# Swapping side chains in a minibinder against a RelE/StbE toxin

The starting design was an 82-residue minibinder that laid its second and third helices across a mostly helical face of its target, an addiction module RelE/StbE family toxin from Azospirillaceae.

Target sequence: MKVRWTRPATRNLMDIHDYLSQFNSAAALKLVKSLRAQAQGLGSHPQKGRQGRINGTRELVISGADFIIAYQITENSVDILAIRHTARDWPARLDR

Starting binder: QEFPDRAEPITEEQKQLVLARVRREYGDRLSEDGREFVELILDDAKWHPSEEELPDEGFTKKEFVELLMALVERMVERRAAQ

This is the structural model for those sequences.
Amino acid sequence: MKVRWTRPATRNLMDIHDYLSQFNSAAALKLVKSLRAQAQGLGSHPQKGRQGRINGTRELVISGADFIIAYQITENSVDILAIRHTARDWPARLDR
Amino acid sequence: QEFPDRAEPITEEQKQLVLARVRREYGDRLSEDGREFVELILDDAKWHPSEEELPDEGFTKKEFVELLMALVERMVERRAAQ
């Protein structure tokens, strides 16, 4: 299935990179690449995530990095809705 | 309720125009890691096909480019401050 990135998800990825870059730019890029790759993998395995908090959505838990990729499955695509930190030491800007 | 997103993927031509602007304005001041991140964002980028008819929920082309260029500026500033 085609994987599509929504505005909130794209903004989340930018914000994650921006935040981590101030500490370690190579680590920031590595994490963002991993998050993108796992989101892209949902095109082949759309049922991999668990049922999401919002009806009609699903969530892929990214172990080791404490992120969740929220997505939905449409007839033609997997839409990446958000990338959220699991509410630890991360800025809350990811919900804008 | 659903989360509709009618934005379309950017074209390769649009991607190359943005990349050319980044190269022109920042050149070598943007690191290889920074350039790779910009390319990764552009590979997945989309914006609404018409800016006059869109709700607030999607990126217009102008908004996307402004956000991306602001991010590049911060990357360059952080590198220069090392």

On binder helix 2, Phe37 and Leu40 covered a target patch including Leu29, Val32 and Lys33, while Asp44 paired with the target's Arg36. Helix 3 followed the target from Arg7 to Gln22, pairing the binder's Arg74 and Arg78 with the target's Asp18.

Nothing here was measured: the structures were predicted, and each effect on binding was judged from how a model rated the interface. Each mutant was built from and compared with the template, the best design up to that point. Swapped residues are always the binder's.

## Leucine in place of Phe37, isoleucine in place of Leu71

Phe37 rested against the target's His17, Leu29 and Val32, and Leu71 against its Met14 and Asp18. Computed binding went down, and the mutant could not be placed reliably. Either swap might have loosened the fit, and neither was kept.

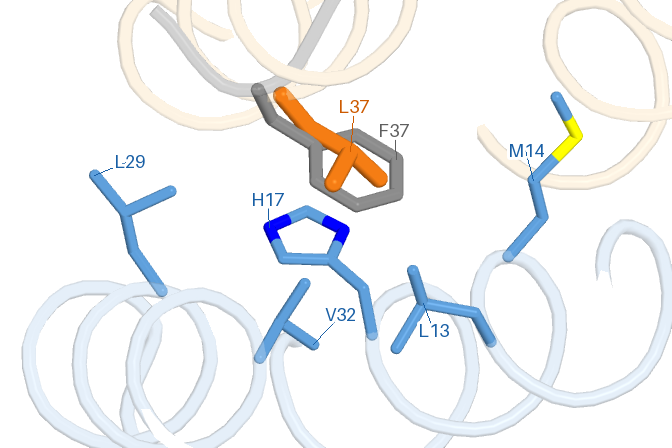
Leucine (orange) in place of Phe37 (gray), with target Leu13, Met14, His17, Leu29 and Val32 (blue). Dashes in these pictures mark polar contacts in a single prediction; only those that persist from model to model count as bonds in the text.

## Glutamate in place of Leu68

Leu68 only grazed the target's Met14. The mutant scored far below the template, with no dependable bound structure. A charge was probably costly in these nonpolar surroundings, either at the interface or within the binder's own fold.

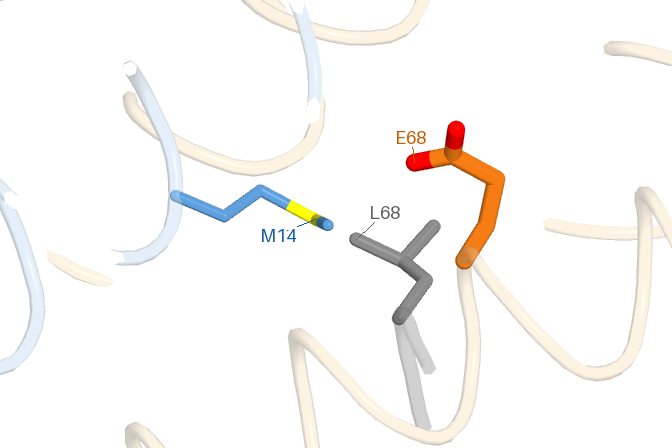
Glutamate in place of Leu68, beside target Met14.

## Alanine in place of Phe3

Phe3, in the N-terminal loop, had no lasting contact with the target. Computed binding held level, and the template stayed. Alanine also found no partner, suggesting a position outside the interface.

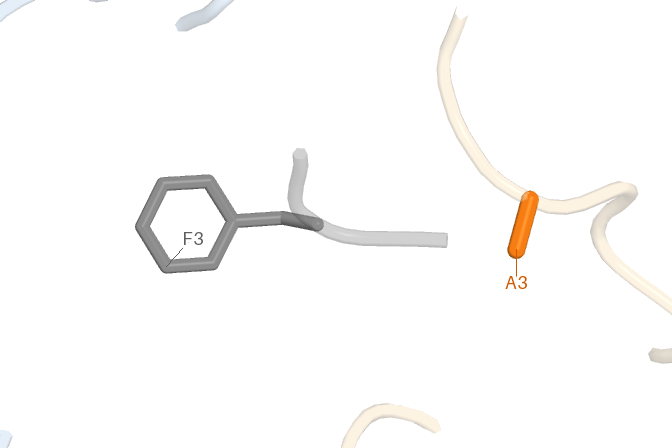
Alanine in place of Phe3, with the old binder overlaid on the new pose and no target residue nearby.

## Glutamate in place of Phe37, asparagine in place of Phe64

Phe37 covered the target's His17, Leu29 and Val32, while Phe64 met its Met14. The pair was predicted to destabilize the complex severely, leaving its geometry uncertain. Trading two rings for polar groups likely removed hydrophobic packing, though each swap's share was unknown.

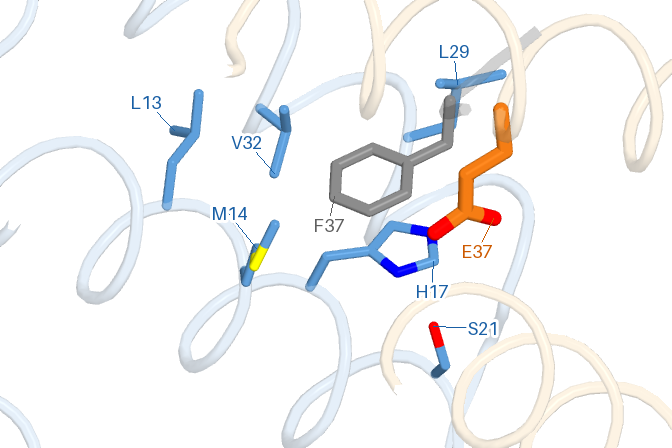
Glutamate in place of Phe37, overlaid on the template's pose near target His17, Leu29 and Val32.

## Threonine in place of Met75

From helix 3, Met75 leaned on the target's His17. This mutant scored below the template and gave no trustworthy placement. Threonine, short and β-branched, may have lacked the reach or suited the helix poorly.

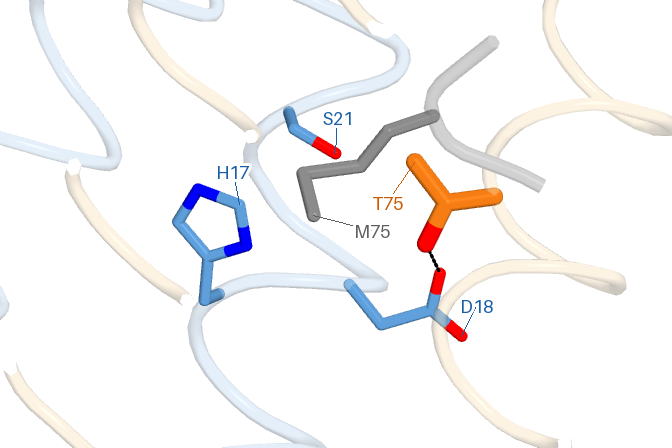
Threonine in place of Met75, with target His17, Asp18 and Ser21.

## Methionine in place of Arg78

Arg78 formed a salt bridge with the target's Asp18, hydrogen-bonded to that residue's backbone, and lay against its neighbours Ser21 and Gln22. Computed binding fell sharply. No reliable contacts emerged, but methionine presumably could not supply the hydrogen bonding this polar patch favored.

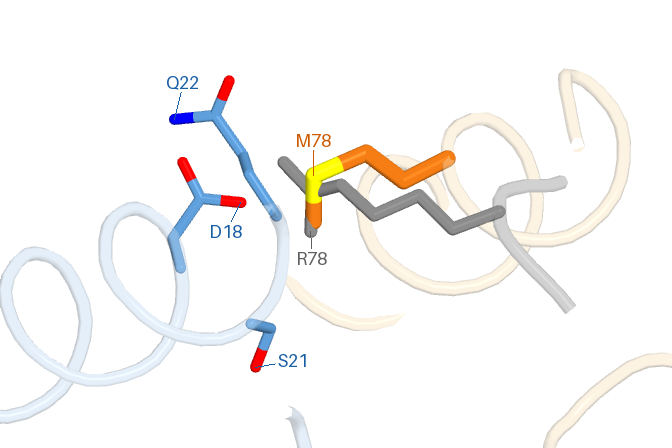
Methionine in place of Arg78, with target Asp18, Ser21 and Gln22.

## Leucine in place of Asp44

Asp44 sat against the target's Trp5 and Arg36, forming a salt bridge with the latter. The swap was predicted to stabilize the complex greatly, and the mutant became the template.

Leucine kept both neighbours without the salt bridge. The binder shifted, bringing Phe37 onto target Met14 and Leu40 onto target Val32, while its Glu63 lost a salt bridge to target Arg7. A tryptophan ring and an arginine's hydrocarbon stem offer a greasy surface, which probably suited leucine better than a carboxylate that had to shed water.

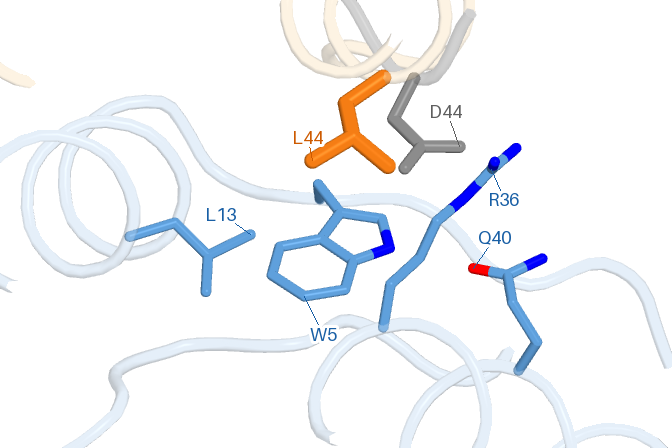
Leucine in place of Asp44, with target Trp5, Leu13, Arg36 and Gln40.

## Glutamate in place of Arg74

Arg74 paired with the target's Asp18 but also lay near its Arg93. Computed binding went down. Glutamate put a negative charge beside Asp18, and that repulsion apparently outweighed any relief near Arg93.

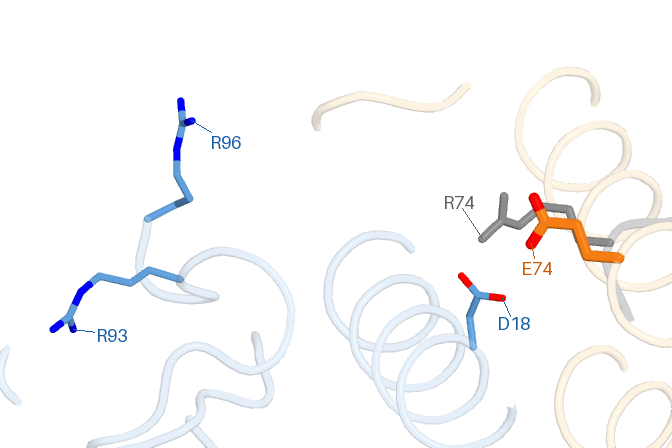
Glutamate in place of Arg74, with target Asp18, Arg93 and Arg96.

## Glutamine in place of Phe37

Phe37 now touched the target's Met14, His17, Leu29 and Val32. The mutant scored far below the template and had no well-defined binding mode. A polar amide was likely a poor cover for this largely hydrophobic patch.

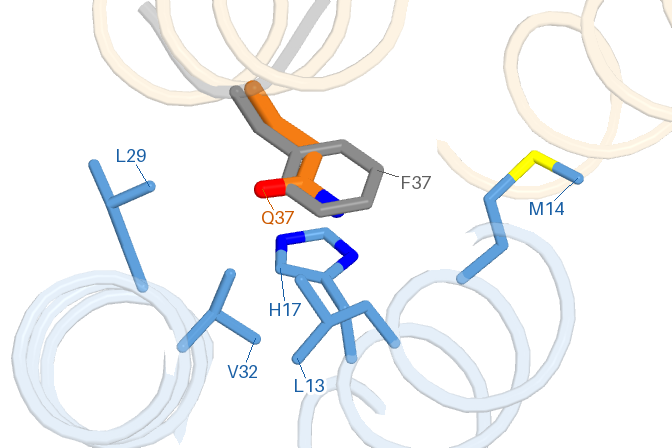
Glutamine in place of Phe37, with target Met14, His17, Leu29 and Val32.

## Leucine in place of Phe37

The same ring, spanning the target's Met14, His17, Leu29 and Val32, gave way to a smaller nonpolar group. Computed binding hardly moved, and the template kept phenylalanine. Leucine retained every partner except Met14, suggesting that hydrophobicity mattered more than aromaticity. The earlier drop with this swap may have reflected the accompanying isoleucine or the different template.

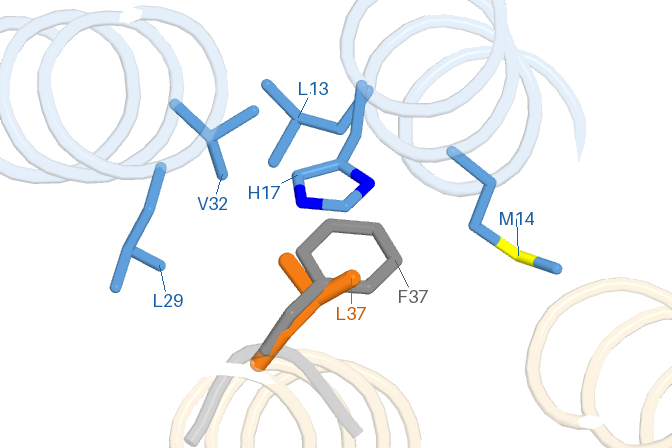
Leucine in place of Phe37, with target Met14, His17, Leu29 and Val32.

## Lysine in place of Leu44, glycine in place of Arg78

Leu44 contacted the target's Trp5 and Arg36, and Arg78 its Asp18, Ser21 and Gln22. Together the swaps were predicted to destabilize the complex heavily, and no credible arrangement emerged. Lysine may have repelled Arg36, while glycine offered no side chain for polar contacts; either could have dominated.

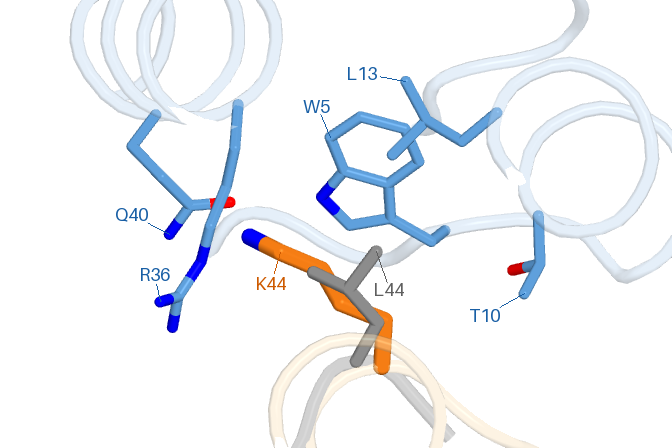
Lysine in place of Leu44, overlaid on the template's pose near target Trp5, Leu13 and Arg36.

## Lysine in place of Ala7, serine in place of Trp47

Ala7 lightly brushed the target's Arg7, and Trp47, on helix 2, skimmed the target from Lys2 to Trp5. Computed binding went up, and both swaps entered the template.

Lys7 remained marginal, whereas Ser47 hydrogen-bonded to the backbone of target Trp5. The binder's Asp56 also gained a salt bridge with target Arg7. Small, polar serine may have fitted the target's strand better than a bulky ring, but neither swap was tested alone.

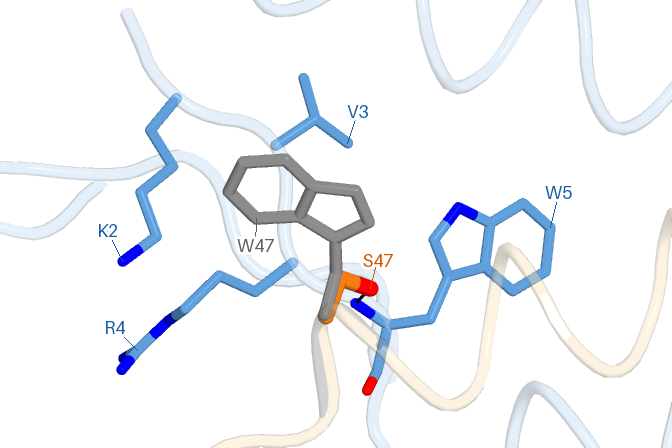
Serine in place of Trp47, with target Lys2, Val3, Arg4 and Trp5.

## Arginine in place of Phe37, alanine in place of Gly58

Phe37 lay on the target's Met14, His17 and Val32, while the loop residue Gly58 just reached its Arg7 and Pro8. The mutant scored far below the template. Arginine hydrogen-bonded to target His17 and Ser25, which perhaps failed to repay the cost of a charge in a hydrophobic site. Alanine could also have strained the loop.

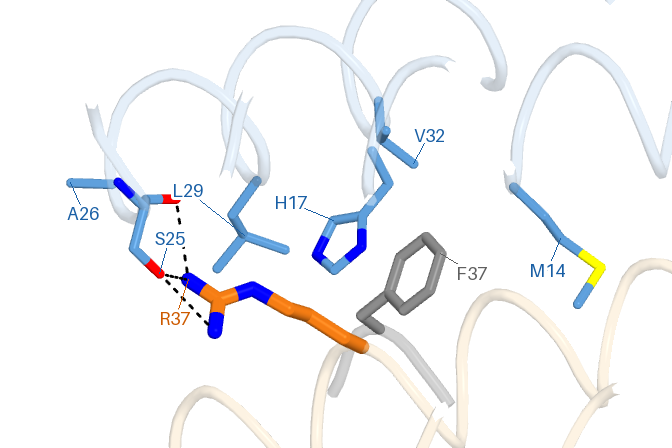
Arginine in place of Phe37, with target Met14, His17, Ser25, Leu29 and Val32.

## Methionine in place of Leu44, phenylalanine in place of Leu67

Leu44 met the target's Trp5 and Arg36, and Leu67 its Arg11. The pair scored level with the template and was not adopted. Methionine additionally reached target Thr10 and Leu13, and phenylalanine reached target Met14, so broader contact did not guarantee a predicted gain.

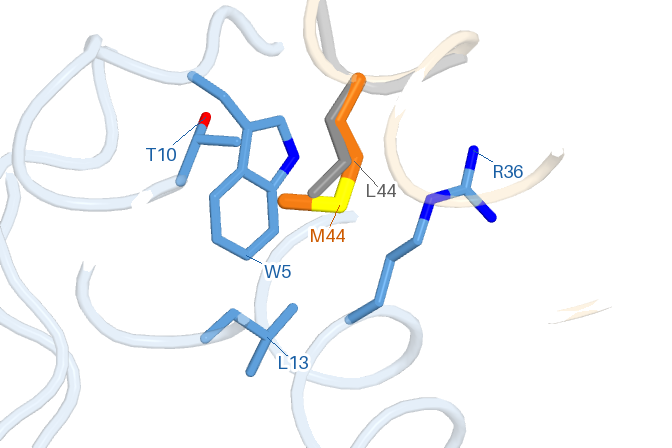
Methionine in place of Leu44, with target Trp5, Thr10, Leu13 and Arg36.

## Valine in place of Leu44

This swap shortened the side chain against the target's Trp5 and Arg36. Computed binding was essentially unchanged, and leucine stayed. Valine held both contacts and added target Thr10, suggesting that the site accepted several nonpolar shapes.

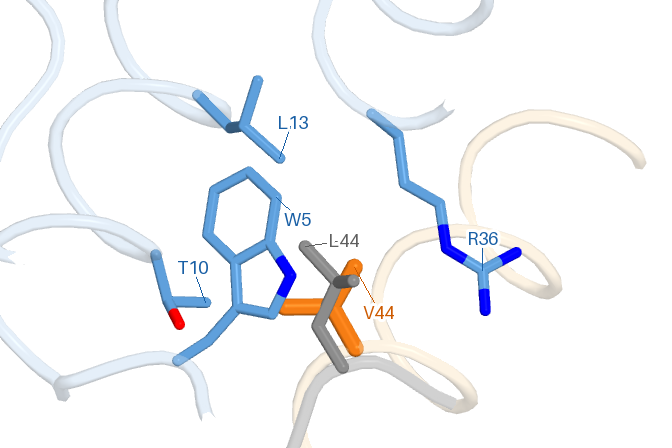
Valine in place of Leu44, with target Trp5, Thr10, Leu13 and Arg36.

## Phenylalanine in place of Glu36

On helix 2, Glu36 lay along the target's Leu29 and Lys33, forming a salt bridge with the lysine. The swap was predicted to be neutral and was set aside. Phenylalanine touched the same residues, its packing perhaps offsetting the lost charge pair.

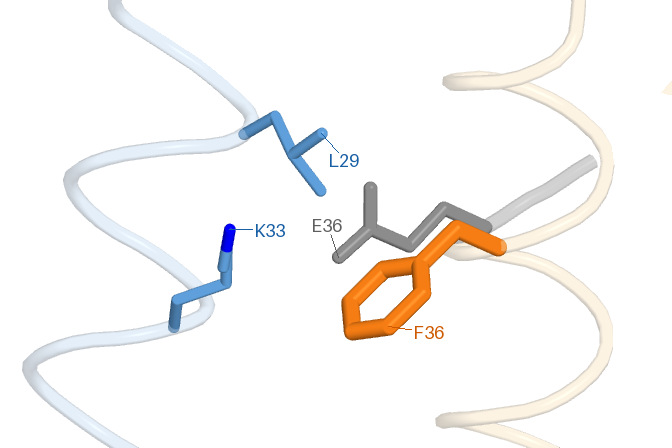
Phenylalanine in place of Glu36, with target Leu29 and Lys33.

## Aspartate in place of Pro9

The loop residue Pro9 made only glancing contact with the target's Arg7. The mutant scored on a par with the template, which was retained. Aspartate formed a salt bridge with Arg7, but exposure to water or rearranged hydrogen bonds nearby may have cancelled any benefit.

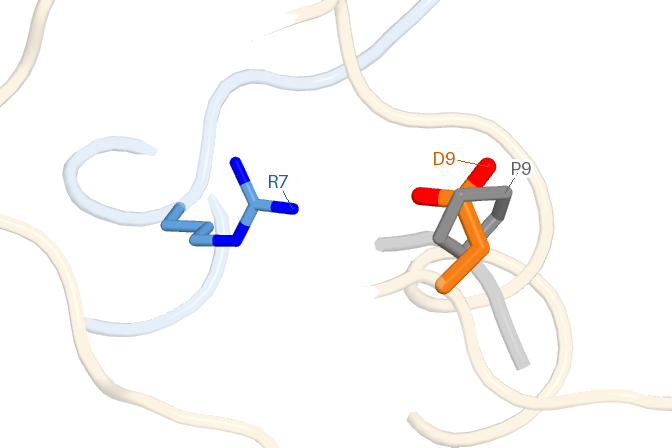
Aspartate in place of Pro9, beside target Arg7.

## Histidine in place of Arg78

Arg78 still engaged the target's Asp18, Ser21 and Gln22. Computed binding stayed about the same, and arginine remained. Histidine lost the salt bridge but rested on Gln22 and hydrogen-bonded to its backbone. Hydrogen bonding may therefore have mattered more than charge, although methionine had been tested on an earlier template.

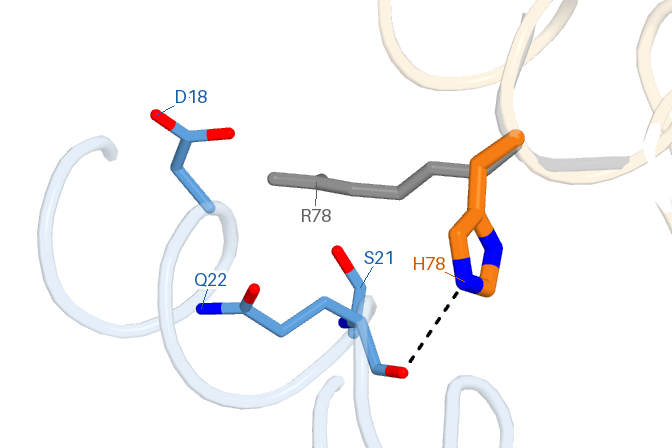
Histidine in place of Arg78, with target Asp18, Ser21 and Gln22.

## Alanine in place of Leu54

From its loop, Leu54 scarcely reached the target's Thr6, Gln72 and Asp79. Predicted stability was little changed, and the swap was not kept. Alanine made no persistent contact, and binder Asp56 lost its salt bridge to target Arg7, suggesting that neither interaction was essential.

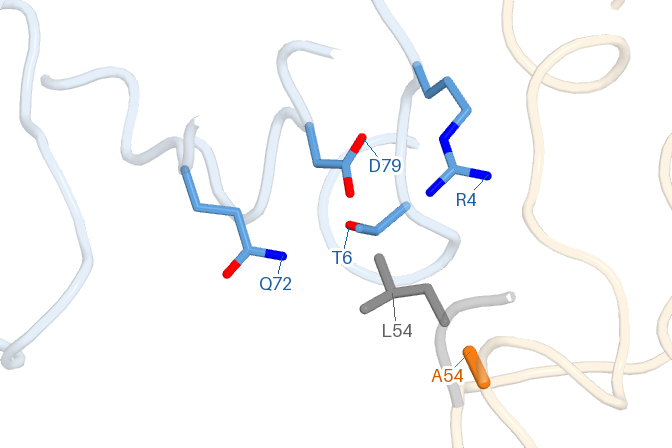
Alanine in place of Leu54, with target Arg4, Thr6, Gln72 and Asp79.

## What the predictions favored

The best design scored far above the start. It carried leucine in place of Asp44, lysine in place of Ala7 and serine in place of Trp47.

Final binder: QEFPDRKEPITEEQKQLVLARVRREYGDRLSEDGREFVELILDLAKSHPSEEELPDEGFTKKEFVELLMALVERMVERRAAQ

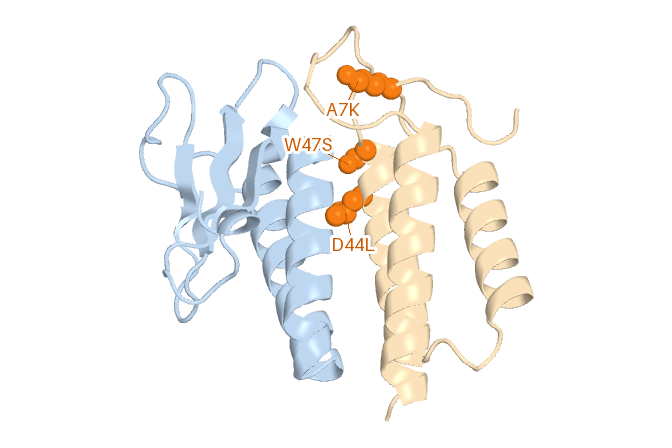
The final complex, with the target pale blue, the binder pale orange and side chains that differ from the start as orange spheres.

The predictions favored two hydrophobic anchors on binder helix 2. Position 37 suited phenylalanine or leucine against the target's His17 and Val32. Position 44 suited leucine, valine or, in a double mutant, methionine against the target's Trp5 and Arg36. Serine at 47, beside the target's strand, was favored together with lysine at 7.

On helix 3, the preferred side chains were leucine at 68 near target Met14, arginine at 74 facing target Asp18, methionine at 75 against target His17, and a hydrogen-bonding arginine or histidine at 78. Binder positions 3, 9, 36 and 54 tolerated the swaps tried.

The predictions argued against polar or charged groups at either anchor, glutamate at 68 or 74, threonine at 75 and methionine at 78. Despite the many charges on this face of the target, covering its nonpolar patches appeared to matter more than collecting salt bridges.